The starting design was a 120-residue nanobody that sat against strands and adjoining loops of the large ribosomal subunit protein bL25 from Chloroflexota, using all three CDRs and part of its framework.

Target sequence: MESTLLKAQTRTVISKGLNRLRRDGLLPGVLYGTNMDPIALQLPAHEAGQILTRLQGTVLIDLEVDGQNHTTIVRELQKDVLKGNPLHVDFMAVDMEQVLTITVPITLVGESPAVATGEYAVMTSLYDLEVECLPKDIINSIEVSVEGLTDLGDTILVSDVNVPEGVNILTDLEEAVARVAYAGIVEVEEEETDEEGLELDAEDVEVIEKGKGADDDFEEASDNDESTE

Starting design: QVQLQESGGGLVQAGGSLRLSCAASGSLDRFLLIGWYRQAPGKEREFVAGIDRLGIKTYADSVKGRFTISRDNDTVYLQMNSLKPEDTAVYYCAAVAALEYAEDGRLAYWGQGTQVTVSS

The two are predicted to dock like this:
Amino acid sequence: MESTLLKAQTRTVISKGLNRLRRDGLLPGVLYGTNMDPIALQLPAHEAGQILTRLQGTVLIDLEVDGQNHTTIVRELQKDVLKGNPLHVDFMAVDMEQVLTITVPITLVGESPAVATGEYAVMTSLYDLEVECLPKDIINSIEVSVEGLTDLGDTILVSDVNVPEGVNILTDLEEAVARVAYAGIVEVEEEETDEEGLELDAEDVEVIEKGKGADDDFEEASDNDESTE
Amino acid sequence: QVQLQESGGGLVQAGGSLRLSCAASGSLDRFLLIGWYRQAPGKEREFVAGIDRLGIKTYADSVKGRFTISRDNDTVYLQMNSLKPEDTAVYYCAAVAALEYAEDGRLAYWGQGTQVTVSS
Repeated sequence: MESTLLKAQTRTVISKGLNRLRRDGLLPGVLYGTNMDPIALQLPAHEAGQILTRLQGTVLIDLEVDGQNHTTIVRELQKDVLKGNPLHVDFMAVDMEQVLTITVPITLVGESPAVATGEYAVMTSLYDLEVECLPKDIINSIEVSVEGLTDLGDTILVSDVNVPEGVNILTDLEEAVARVAYAGIVEVEEEETDEEGLELDAEDVEVIEKGKGADDDFEEASDNDESTE
Repeated sequence: QVQLQESGGGLVQAGGSLRLSCAASGSLDRFLLIGWYRQAPGKEREFVAGIDRLGIKTYADSVKGRFTISRDNDTVYLQMNSLKPEDTAVYYCAAVAALEYAEDGRLAYWGQGTQVTVSS
């Protein structure tokens, strides 16, 4: 349903002369994988650019290199900062029957009733999950609704997270993803070094109330400082 | 200029564990893919485990569940548990450089290998 085909040729120009390739209408790239030597590629820039710049998330691409097909995913697409056109693309060859282990970010969605008064906040304890899945089942984020967090101390565990079929969570199911805590505590709990850091109490909490006004005005950032109230 | 140095090999009894390290001569962010391959005497080199720059991990079927690949800023690790005599081989660290760091025209790099021997 979403099989996208790109055609490519191997190239001998690896590091120098890439700008000449681009002026000739070609997009340099690399194909790599666990069971192959890396291949330096060139693709028709206009056709490839139309497809590659529209990709959202991890998408499987059928890449034909000199008449040989590879199932790939785009791992990195470098774009010109000013024009937005592609400069270089990296493809990872995948085996559709081989399970991958990936780290997928958690996105909290919805609004927790507990934060309505401003007294509480949702504290994030995990920002991603380690999962395994086949290439066809790769996901780019895991949405976790916080709408069920209604009272202080309510907690969402990894076991409560819903993932699509084909995705298996490897992260310990008893770990907390998010919970409701007093708003003055939330900004400290992003520390990460070890478990003891998670138990830091109000003593170590220098609640950083810096909103905006406490930092000096960076020359570059100040031009974009929104004077919102 | 890229150099990969393996360490951590040795002799271990079946069922034991070893942890291999691959130290790179710089940040691992320069590589699209870095991982472990092994070659037993008289056999072809085979893939063991790999990790790409954005964190995708891949394992060969023969080691899945027993081996774990991980990395920090400049080192890739292979934790090998429940070792079997069939795991005896020279283990090589290998990497694929990102194009912006492949100024010498070379994409693939290999370490010298470290021997792992599992006795029954």

Every structure and change in binding described here was computed, not measured. Residues are numbered sequentially along each chain, without an antibody scheme.

CDR1 covered target Val30, Tyr32 and their neighbours, while framework Tyr37 and Phe47 met target Thr34. CDR2 formed salt bridges with target Arg75, Glu76 and Glu130 and lay against target Leu100 and Ile102. In CDR3, Leu99 reached target His88, and Leu107 rested on target Pro38 and Ala40.

The first variant, Leu99Phe, was inferior by the score. Leucine had touched target Ile14, Leu18, Val30 and His88; phenylalanine gave up Ile14 and Val30 and reached Gln78. The binder shifted and shed contacts at its own Leu33, Tyr37 and Thr58, suggesting that the ring was too bulky for the site.

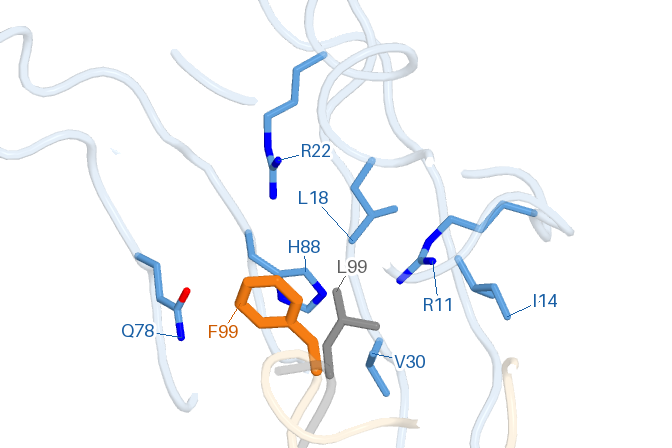
Leu99Phe, with the old side chain gray, the new one orange, and target residues including Leu18, Gln78 and His88 blue. Only one of the repeated predictions is pictured each time, with dashes for its possible hydrogen bonds; the text follows the consensus of the predictions, so the two can differ.

Leu107Ser was predicted to be strongly deleterious. With a small polar residue replacing the leucine on target Pro38 and Ala40, the binder could no longer be placed reliably. That nonpolar contact probably helped anchor CDR3.

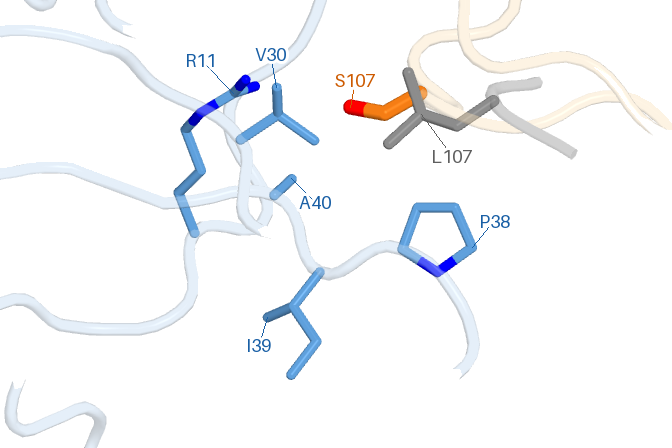
Leu107Ser beside target Pro38, Ile39 and Ala40.

Leu32Val was far inferior by the score. Leucine had spanned target Val30, Tyr32 and Asp90, whereas valine reached only Tyr32. The pose moved, and binder Thr58 left target Gln98 and Leu100. Valine is also nonpolar, so its shorter, branched shape was the likely problem.

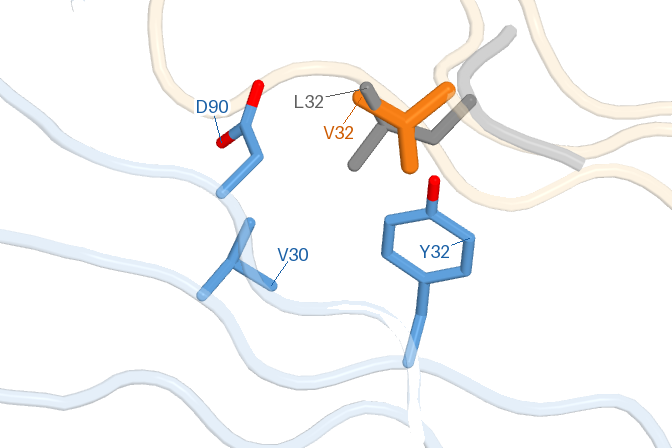
Leu32Val with target Val30, Tyr32 and Asp90.

For Arg53Tyr+Ile56Tyr+Ala102Tyr+Glu103Ala, the predicted effect was strongly deleterious. Binder Tyr53 leaned on target Arg75 in place of the salt bridge to Glu76, and binder Tyr56 kept target Leu100 but traded Arg75 and Ile102 for Met92. Binder Tyr102 settled against target Ile14, while binder Ala103 made no lasting contact. The pose shifted as well. Losing the salt bridge may have mattered, but no edit could be blamed individually.

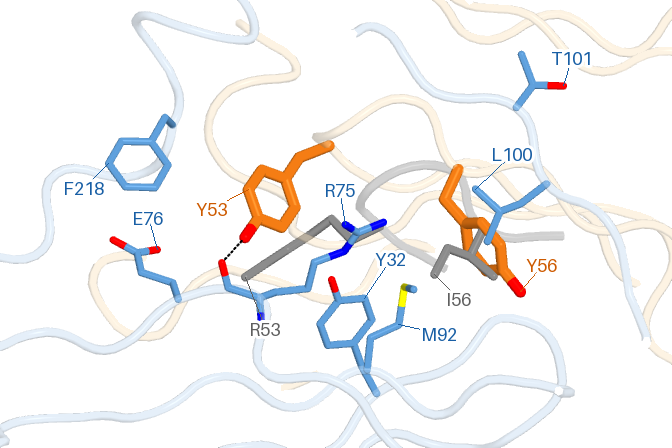
Ile56Tyr and Arg53Tyr near target Arg75, Glu76, Met92 and Leu100.

Thr58Ser+Val96Ile+Gly105Ile+Leu107Lys was also far inferior by the score. The original residues had touched target Thr34, Tyr32 and Pro38, among others, and the variant yielded no dependable pose for comparison. Removing binder Leu107 was a plausible contributor, given the serine result.

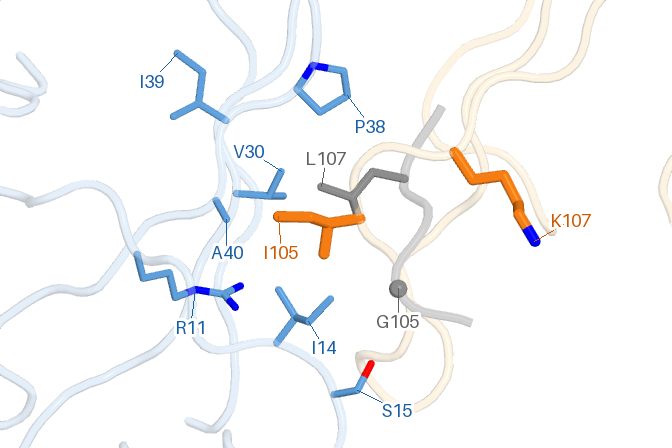
Leu107Lys and Gly105Ile near target Ile14, Ser15, Pro38 and Ala40.

Lys57Tyr was predicted to be neutral. Lysine had made a backbone hydrogen bond with target Thr101 and a salt bridge with Glu130, while tyrosine only grazed Thr101. Binder Leu33 and Thr58 lost contacts too. The contacts did not explain why these losses cost so little.

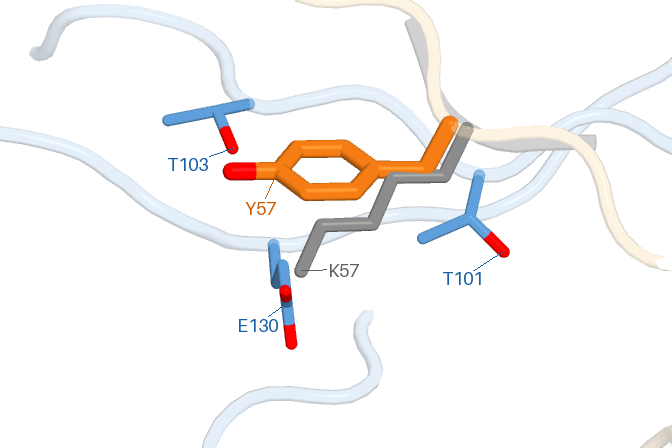
Lys57Tyr with target Thr101, Thr103 and Glu130.

Leu33Lys+Asp52Glu+Leu99Tyr+Leu107Phe came out far inferior by the score. It replaced three interface leucines and lengthened the acid paired with target Arg75. No trustworthy pose emerged, so the damage could not be traced to a particular contact.

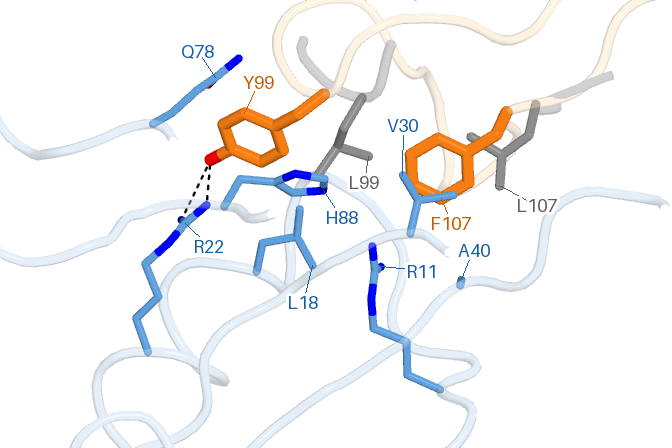
Leu99Tyr and Leu107Phe among target Leu18, Val30, Ala40 and His88.

Lys57Leu+Leu99Arg+Leu107Phe+Ala108Gly was predicted to be highly deleterious, and its placement was likewise uncertain. Two of the edited residues had rested on target Pro38, and an arginine at binder position 99 might have been repelled by target Arg11, though neither cause was isolated.

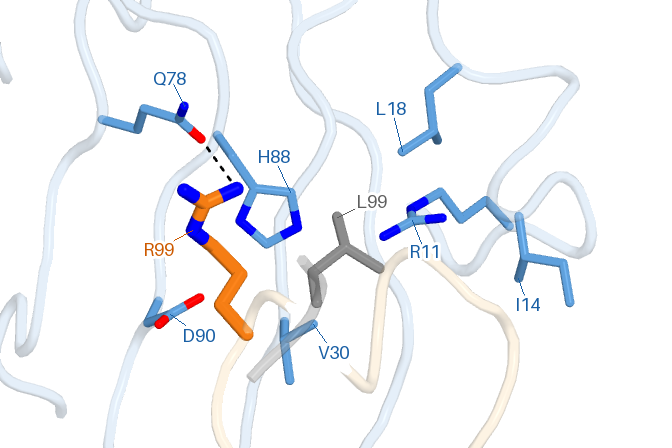
Leu99Arg among target Arg11, Val30, His88 and Asp90.

Gly105Asp was about level with the running best by the score. Glycine had only brushed target Ile14 and Ser15; aspartate lay against Ile14 and hydrogen-bonded to Ser15, including its backbone. The new bonds may merely have repaid the cost of stripping water from the carboxylate.

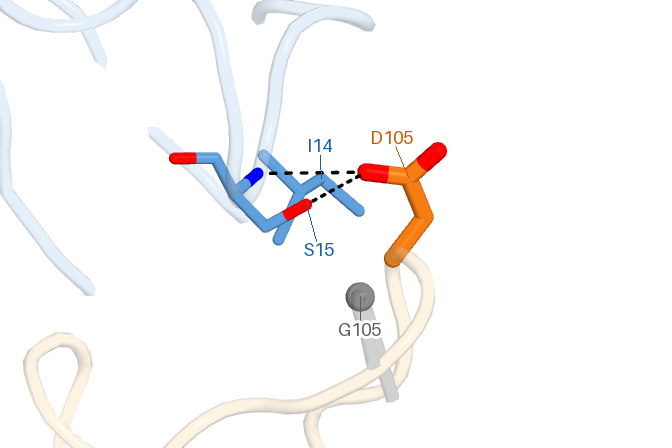
Gly105Asp beside target Ile14 and Ser15.

The prediction for Tyr59Phe was neutral. Although the pose shifted, the hydrogen bond to target Gln98 survived, as it came from the binder's backbone and needed no hydroxyl. The starting design remained the running best.

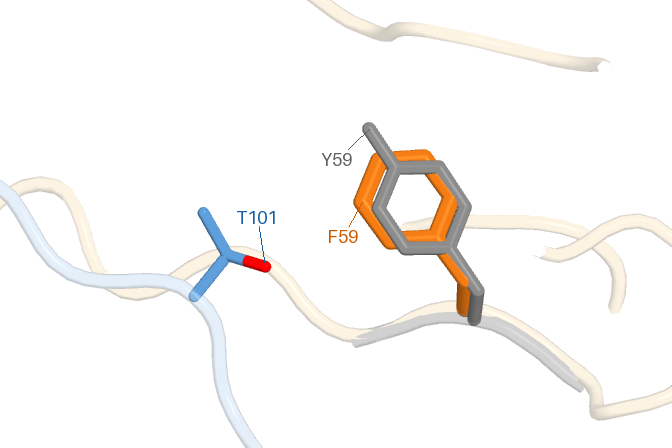
Tyr59Phe with target Thr101.

Ile56Leu was superior by the score and became the running best. Leucine kept the contacts with target Arg75, Leu100 and Ile102 and added Met92, although binder Glu100 lost its hydrogen bond to target Gln78. Moving the side chain's branch outward apparently filled this largely nonpolar patch better.

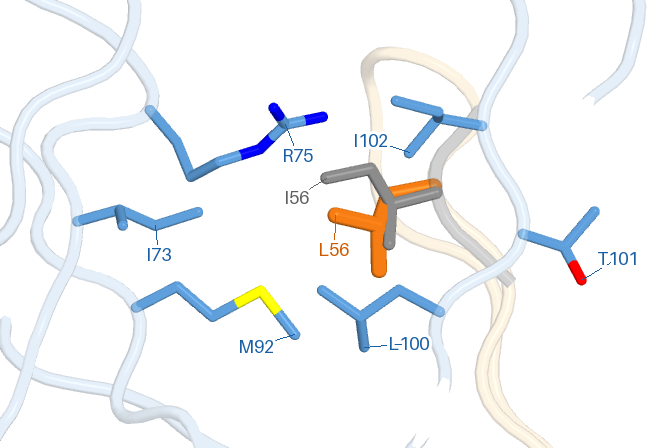
Ile56Leu among target Arg75, Met92, Leu100 and Ile102.

On that background, Leu32Asp+Arg53Asp+Leu56Arg+Leu107Thr was predicted to be severely deleterious and gave no reliable pose. It charged two nonpolar packing positions, set an acid opposite target Glu76 and removed the leucine over target Pro38. Any of these could have contributed.

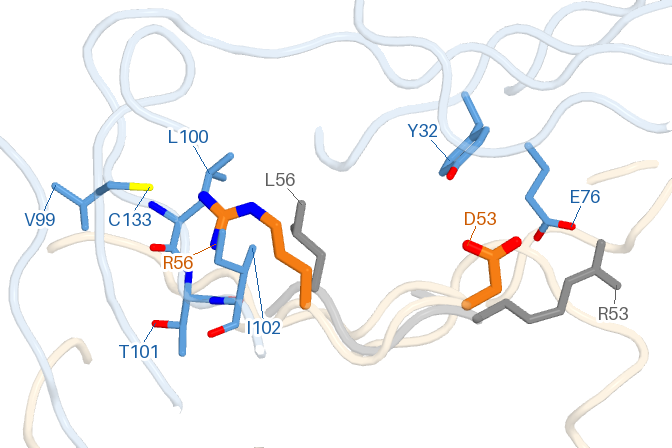
Leu56Arg and Arg53Asp, laid onto the earlier design's pose, near target Glu76, Leu100 and Ile102.

Leu107Arg was inferior to the running best by the score. Leucine had touched target Ile14, Pro38 and Ala40 in that design; arginine retained only Pro38 and brought its positive charge close to target Arg11. Binder Ala108 also came off Pro38. Lost packing and repulsion probably both played a part.

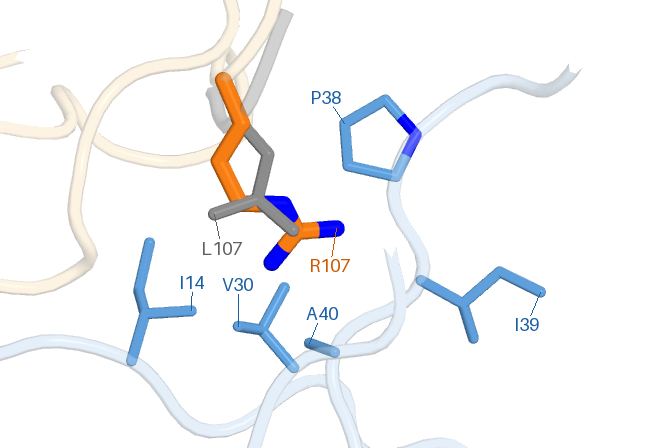
Leu107Arg near target Ile14, Pro38 and Ala40.

Thr58Val was predicted to be beneficial and was carried forward with Ile56Leu. In the running best, threonine had contacted only target Thr34, whereas valine also reached Gln98 and Leu100. Binder Lys64 gained target Val99, and binder Glu100 recovered its bond to target Gln78. Exchanging a hydroxyl for a methyl at nearly constant size seemed to suit this partly nonpolar spot.

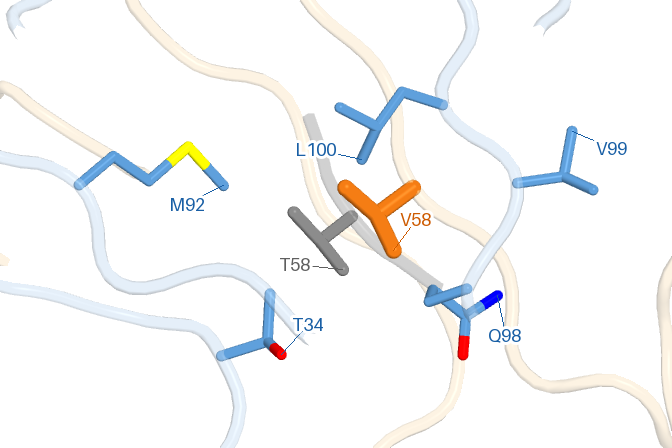
Thr58Val among target Thr34, Gln98 and Leu100.

Leu33Tyr+Ile34Val+Gly55Ser+Leu99Asp was superior by the score, and all four edits were kept. Binder Leu99 had lain against target Arg11, Ile14, Leu18 and His88; aspartate formed a salt bridge with Arg11, hydrogen-bonded to His88 and touched Val30. Binder Tyr33 held target Tyr32 and Thr34 but lost Gly33. Like their predecessors, binder Val34 made no stable contact and Ser55 only skimmed target Thr101. Binder Asp52 gained packing and a hydrogen bond with target Tyr32, while binder Glu100 again lost target Gln78. The new polar pairings offered a plausible explanation, but no edit was tested alone.

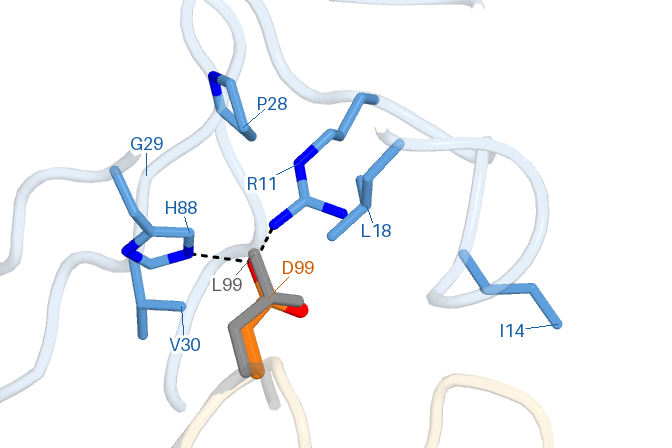
Leu99Asp among target Arg11, Val30 and His88.

The overall best was Leu33Tyr+Ile34Val+Gly55Ser+Ile56Leu+Thr58Val+Leu99Asp, far superior to the starting design by the score and with a confidently predicted interface.

Final design: QVQLQESGGGLVQAGGSLRLSCAASGSLDRFLYVGWYRQAPGKEREFVAGIDRLSLKVYADSVKGRFTISRDNDTVYLQMNSLKPEDTAVYYCAAVAADEYAEDGRLAYWGQGTQVTVSS

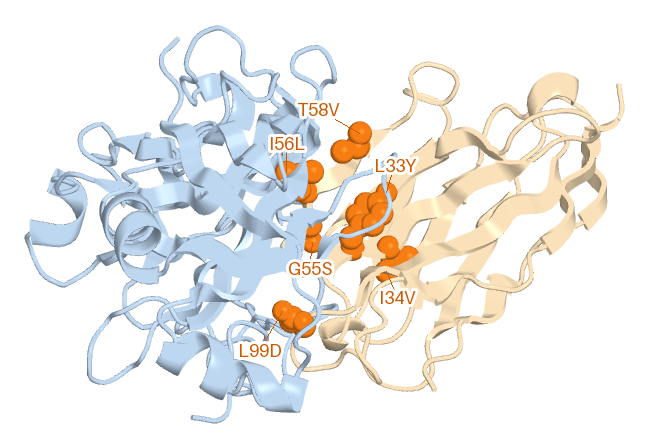
The whole final complex, with the target pale blue, the binder pale orange, and side chains that differ from the start as orange spheres.

Against this target, the predictions favored closely fitting aliphatic side chains at four binder positions: Leu32 on target Val30 and Tyr32, Leu56 on target Met92, Leu100 and Ile102, Val58 beside target Thr34, and Leu107 on target Pro38 and Ala40. Around these, the preferred design set complementary charges: binder Asp52 facing target Arg75, binder Arg53 facing target Glu76, and binder Asp99 facing target Arg11, although none was assessed in isolation. Binder Tyr33, Tyr37 and Phe47 surrounded target Thr34, while binder positions 57, 59 and 105 each tolerated a substitution without gain. The predictions argued against shortening binder Leu32 to valine, putting a bulky ring at binder position 99, or replacing binder Leu107 with a small polar or positively charged residue.